The starting design is a 92-residue minibinder that lays the face of its beta sheet against helices and loops of an ArsR family transcriptional regulator from Pseudomonas.

Target sequence: MKRNNLLAKEILEMVSTEDNSGGGLYRSEIFGIFTERYAHQGAGLEPAVSYHLHLLETAGFVKVTRTDHDEDNFEMTWAGHDFIEAN

Starting design: GPLAADERIEIVFVALVSVAKDGKTFELFVVAMIRDKDGNVRKVPSYVDVPTADLEKDTVRLRLADGVPVTLPAAVLRQAYDQNVTVAYRVQ

Modelled complex:
């Protein structure tokens, strides 16, 4: 699967702006927000979003807390904020 | 803990985790986002087992972690179940 920088940035911005409780977003929260935004694209977005969440983790832009059943939690990092602000 | 009188559930995220081998129950991951009168937000993440027959109802009541009660249109559960997508339901 190819890296899409626009999708990566949208996910990262979502992790920053939609985290109202200050504990990160669960995978299901991220997927649910994408379903709200792009419902006509259906379930096809979830594999691409998962791929980009992995890329964002390996880039150090999100901190991932692993949970059972792949319901991982994603928190913004300082480097993630730097990326959003520079791009 | 149970939902305090000054707390309301603002949004509920629902995702299908698995369907039991016999098809009689399914498991959801549910995140309830709860706001109090002061604007403070807390989240209640829960794995919930649901009878598959509940998909035929009009509304479904779920008990989340710590006994937090959530009532959802069954259509929300049907969407998550049938399409295997996460649904965000904004509570009025």

The binder's F29, V31 and P45 gather around target Y26, while its F13 rests on the target helix bearing E29, G32 and I33. Binder K43 and R90 form salt bridges with target E29 and E36, respectively. All structures and binding outcomes here are computed predictions, not measurements. Each variant is made from, and compared with, the best design so far, called the baseline, and mutations are always in the binder.

Can F29->A with T86->Q be regarded as beneficial for engagement of the target? No, the pair is predicted to be highly detrimental. In the baseline, F29 on strand 2 lies against target Y26, S28 and E71, and loop residue T86 against target S28, F31 and G32. The variant cannot be placed reliably. Losing the ring or crowding the loop could each be responsible.

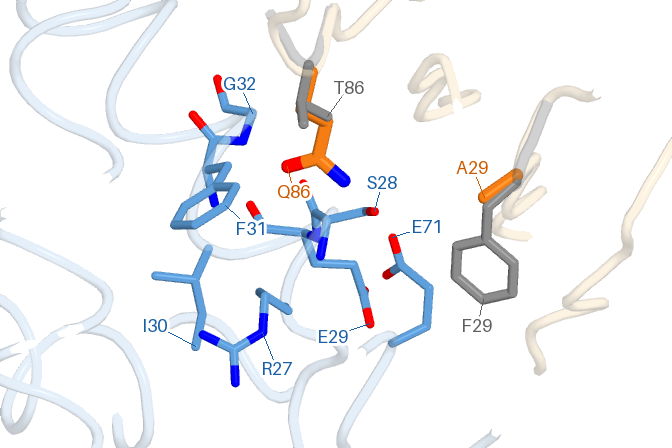
F29->A and T86->Q near target S28, F31, G32 and E71, with old side chains in gray, new ones in orange and target residues in blue. Here and below, any dashes link polar atoms that lie close in one sampled model; a bond that most other predictions lack is treated as absent in the text.

What effect does Y47->F have on how well the binder recognises the target? Predicted recognition looks essentially the same, and the baseline stays. Y47, on strand 3, touches target H69 and hydrogen-bonds to the backbone of target D68. Without the hydroxyl, the binder is modelled in a different pose, with F47 against target L7, F34, Y38 and L45, so the tie says little about the original hydrogen bond.

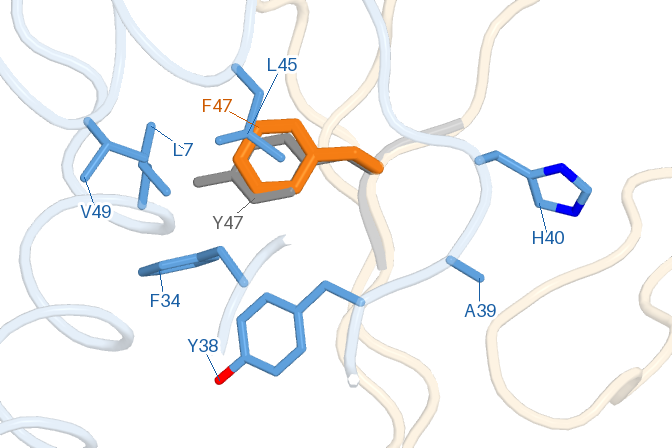
Y47->F with target L7, F34, Y38 and L45, the old binder laid onto the new pose.

Does V41->H give the target a stronger partner than the baseline? Yes, a stronger partner is predicted, and H41 is carried forward. Both side chains at this strand 3 position touch target loop residues N20 and S21, and binder K43 now also reaches target Y26. The larger, polar histidine may suit this polar loop better than valine does.

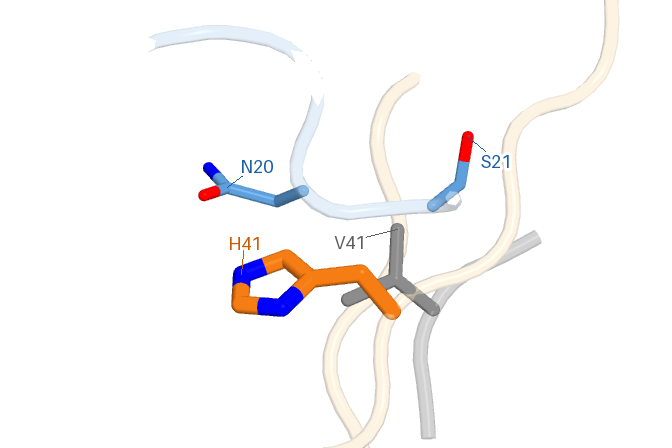
V41->H beside target N20 and S21.

Is binding diminished in the variant with T25->S and E27->S? Yes, predicted binding is greatly diminished. Neither strand 2 residue has a lasting contact with the target, yet the variant has no dependable placement, so the contacts do not explain the result. One possibility is that two serines support the strand less well.

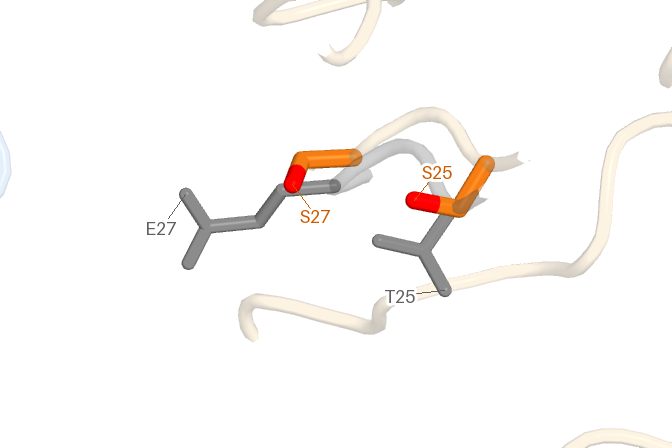
T25->S and E27->S, with no target residue close enough to be drawn.

How would binding shift if the binder took on F13->L and K43->Y? It is predicted to weaken sharply, leaving the pose uncertain. The pair removes the strand 1 ring that covers target E29, G32 and I33, along with the strand 3 amine that pairs with target E29 and hydrogen-bonds to the backbone of target G24. This variant cannot separate the two losses.

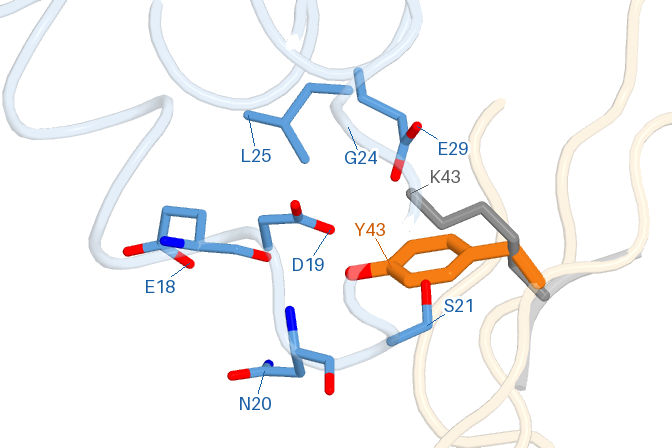
K43->Y among target D19, G24, L25 and E29.

Is the interaction likely to be reinforced by F13->Q? No, it is predicted to be severely undermined. No convincing complex emerges when glutamine alone replaces the ring. Target G32 and I33 offer a largely nonpolar patch, which a flexible amide probably covers poorly.

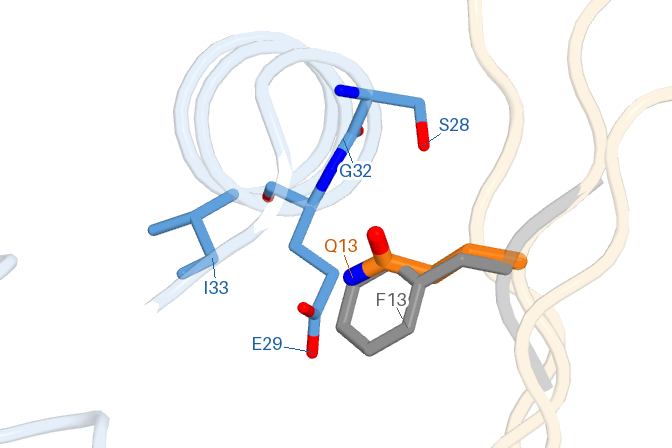
F13->Q facing target S28, E29, G32 and I33.

Can P45->T be counted as a benefit for engaging the target? No, it is computed to be inconsequential, and proline stays. Either residue at this strand 3 position leans on target Y26, suggesting that the contact does not depend on proline's ring.

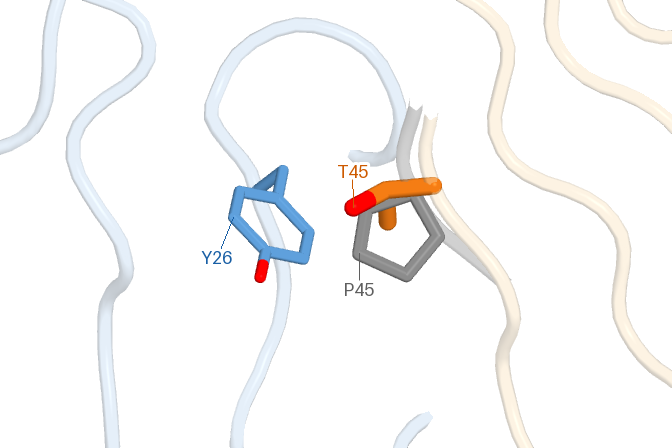
P45->T next to target Y26.

What happens to recognition of the target with F29->R and R90->Y? Predicted recognition suffers badly, and the binder's position becomes unclear. A flexible cation replaces the ring beside target Y26, while strand 6 loses the charge that pairs with target E36. Either could matter, and any attraction between the new arginine and target E71 appears insufficient to compensate.

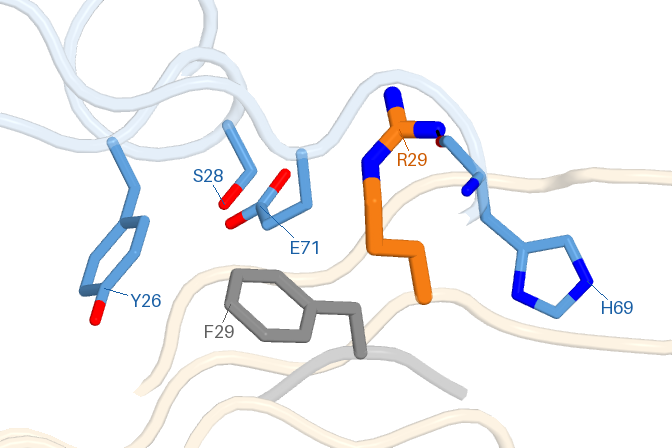
F29->R near target Y26, S28, H69 and E71.

Would K43->S offer the target a stronger partner? No, a far weaker one is predicted, with no trustworthy pose. The baseline lysine touches target Y26, bonds to the backbone of target G24 and forms a salt bridge with target E29. Serine can make hydrogen bonds, but it is uncharged and probably too short to take over these roles.

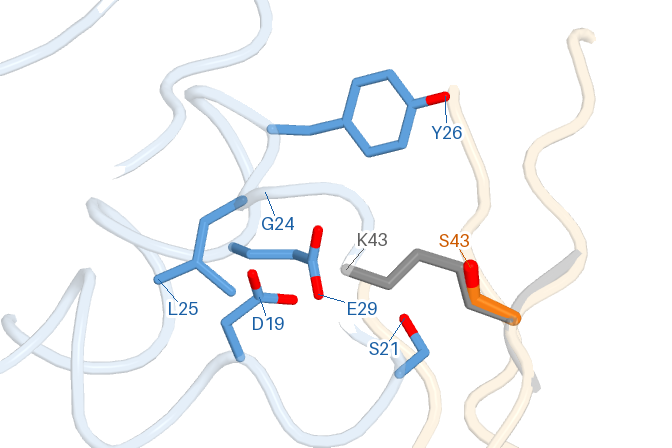
K43->S with target D19, G24, Y26 and E29.

Is binding to the target diminished in the R90->M variant? Yes, modelled binding is diminished. Arginine lies against target E36 and pairs with its charge, whereas methionine keeps no consistent contact. A long side chain without the charge seems insufficient in this baseline.

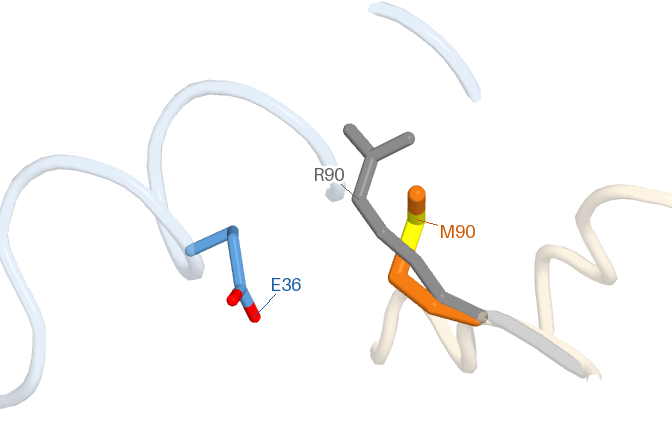
R90->M beside target E36.

How would binding change with K43->L? It is expected to weaken greatly, and the variant finds no clear seat on the target. Leucine retains hydrocarbon bulk but has no amine for target E29 or the G24 backbone, which suggests that packing alone cannot do lysine's job.

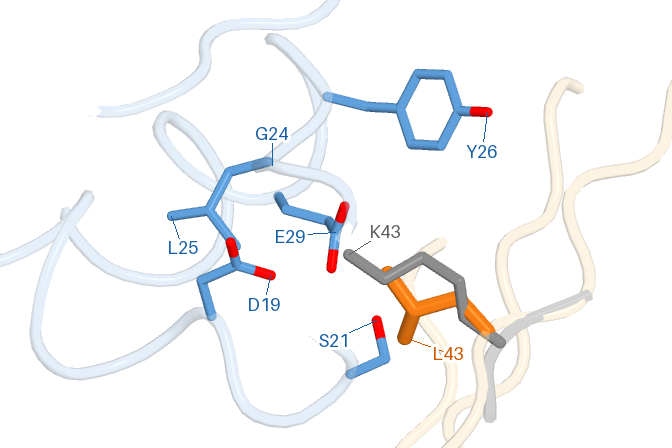
K43->L near target G24, L25, Y26 and E29.

Is K43->A likely to reinforce the interaction? No, the prediction is that it is heavily undermined. Alanine gives up both reach and charge, and the binding arrangement is again unresolved. With serine, leucine and alanine all faring so poorly, the likeliest common cause is the missing amine between target G24 and E29.

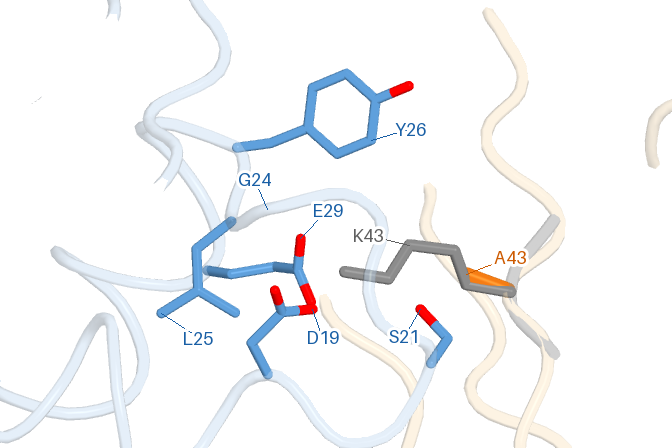
K43->A with target S21, G24, Y26 and E29.

Can I11->R with M33->V be regarded as beneficial? Yes, the pair is predicted to be beneficial, and both mutations join the baseline. On strand 1, I11 has no regular partner, whereas R11 forms salt bridges with target E18 and E36. Binder position 33, on strand 2, only grazes target E29 before and after. Binder K43 also gains a salt bridge with target D19 and loses its contact with target Y26. The new charge pairs are a plausible cause, although neither mutation is tested alone.

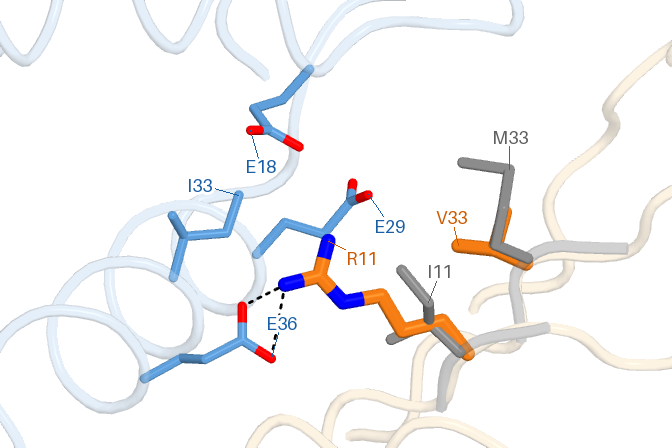
I11->R and M33->V with target E18, E29, I33 and E36.

How do Y47->I and P69->T affect recognition of the target? Recognition is predicted to suffer. In this baseline, Y47 touches target H69 and hydrogen-bonds to its backbone; isoleucine keeps the touch but loses the bond. Binder position 69, on strand 5, has no persistent target contact in either form, though an effect on the fold remains possible.

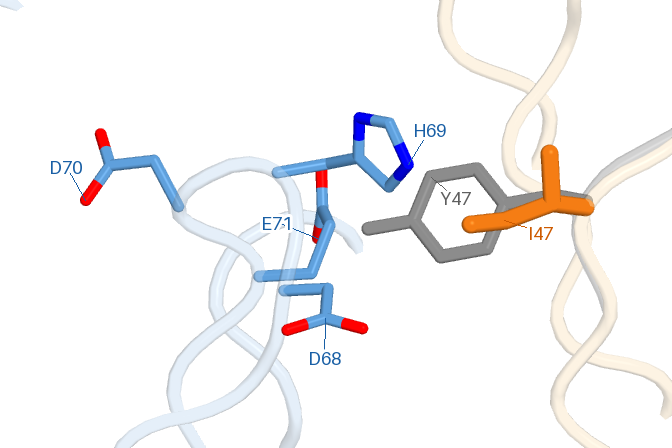
Y47->I beside target D68, H69, D70 and E71.

Do F13->W and V85->N give the target a stronger partner than the baseline? No, a weaker one is predicted. Tryptophan keeps phenylalanine's contacts, reaches target E36 and hydrogen-bonds to target E29, while binder T86 gains a bond to the backbone of target S28. However, binder R11 loses its bridge to target E18, and binder A88 leaves target G32. In the loop, V85 rests on target A43, whereas N85 only brushes target A43 and E46. The bigger ring may displace its neighbours, or the loop mutation may carry the cost.

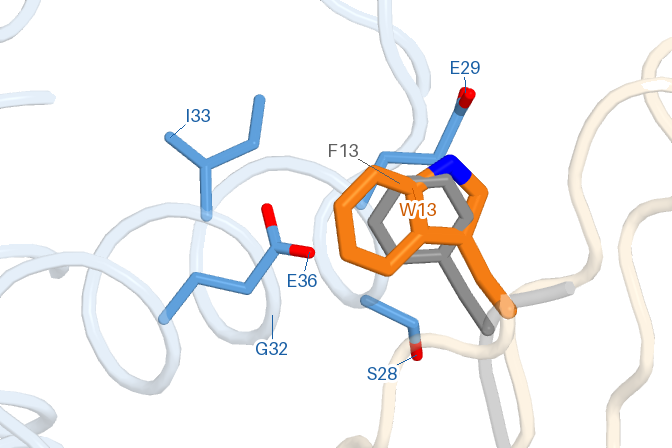
F13->W facing target E29, G32, I33 and E36.

Does the V31->A variant show diminished binding? Yes, computed binding is diminished. Valine on strand 2 fits against target Y26 and E29, and alanine holds on to neither. Removing two methyl groups probably leaves a gap in the middle of the interface.

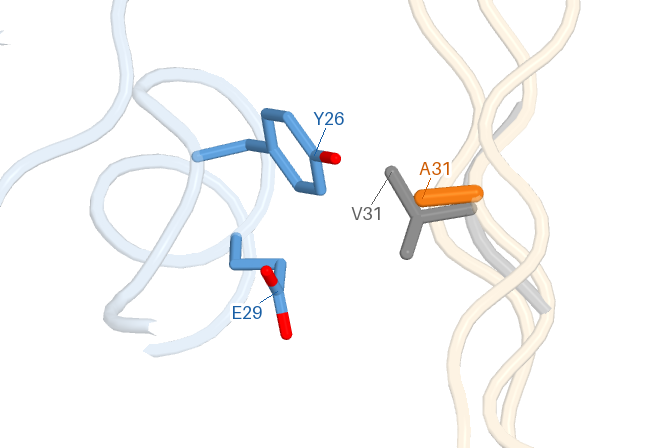
V31->A near target Y26 and E29.

How would binding shift if the binder took on Y47->I and D82->N? It is predicted to weaken. Isoleucine again touches target H69 without the backbone hydrogen bond, and binder position 82, in helix 2, has no stable target contact before or after. Two setbacks sharing Y47->I point toward that mutation, though each includes a second change.

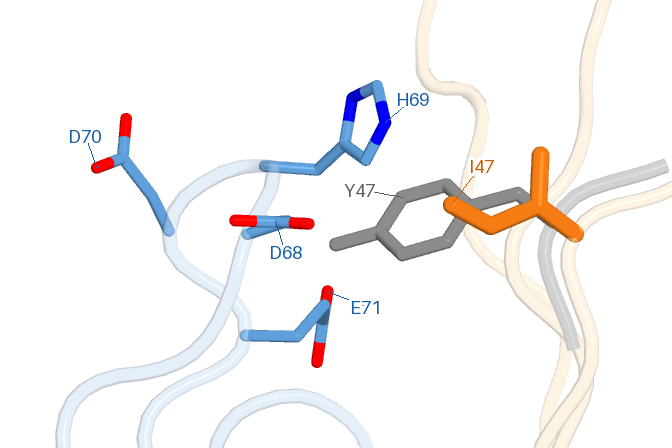
Y47->I alongside target residues D68 to E71.

Is the interaction likely to be reinforced by T86->A? Yes, it is predicted to be greatly reinforced, and A86 enters the baseline. Alanine retains the loop's contacts with target S28 and F31 and its backbone hydrogen bond to target T35. Target G32 drops out of contact with both this position and binder F13, and binder R90 loses its bridge to target E36. These losses do not explain the gain; perhaps a smaller side chain lets the loop sit more comfortably on the helix.

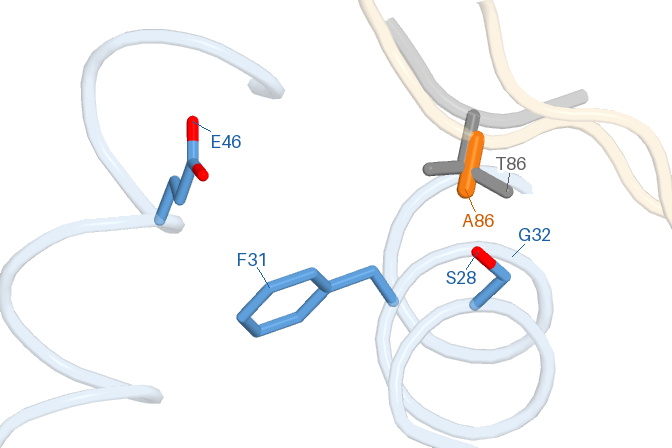
T86->A with target S28, F31, G32 and E46.

Can F13->E be regarded as beneficial for engagement of the target? No, it is predicted to be very detrimental, with no well-defined complex. The baseline ring lies on target E29 and I33. Glutamate, like glutamine, removes that nonpolar cover, and its charge may also be repelled by target E29.

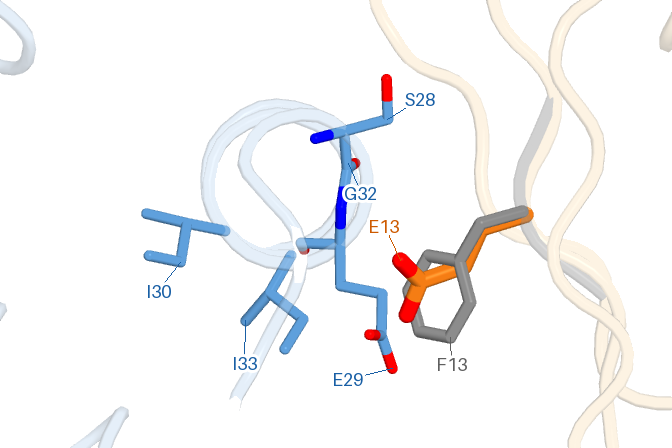
F13->E near target S28, E29, G32 and I33.

The best design overall carries I11->R, M33->V, V41->H and T86->A. Its predicted binding is far better than that of the starting design, and its interface is modelled with confidence.

Final design: GPLAADERIERVFVALVSVAKDGKTFELFVVAVIRDKDGNHRKVPSYVDVPTADLEKDTVRLRLADGVPVTLPAAVLRQAYDQNVAVAYRVQ

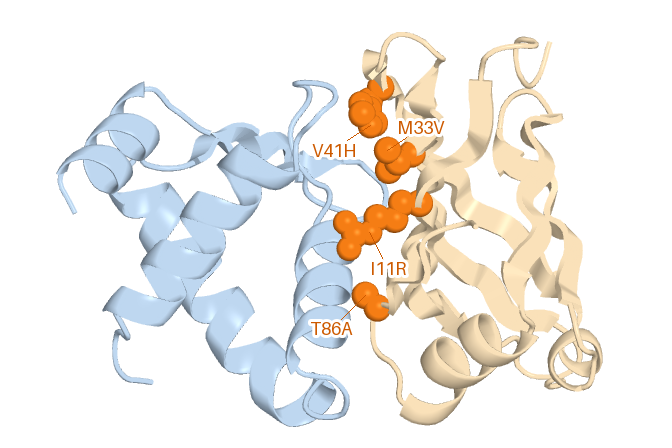
The whole final complex, with the target in pale blue, the binder in pale orange and side chains that differ from the start as orange spheres.

For this target, the predictions favor a nonpolar centre bordered by positive charges. At the centre, binder F13 covers target E29 and I33, while binder F29, V31 and P45 surround target Y26. Single mutations support phenylalanine at 13 and valine at 31, and threonine is tolerated at 45; the case for F29 rests only on paired mutations. Among the charges, the clearest preference is for binder K43, which reaches target D19, E29 and the G24 backbone. Binder R11, favored together with V33, pairs with target E18 and E36. Arginine is preferred to methionine at 90, although its salt bridge is absent from the final model.

At the edges, the predictions favor histidine at 41 against target N20 and S21, a small alanine at 86 against target S28 and F31, and probably tyrosine over isoleucine at 47 beside target H69. They disfavor polar or acidic replacements at 13, uncharged residues at 43 and trimming 31 to alanine. They also disfavor paired serines at binder positions 25 and 27, even though those sit outside the modelled interface.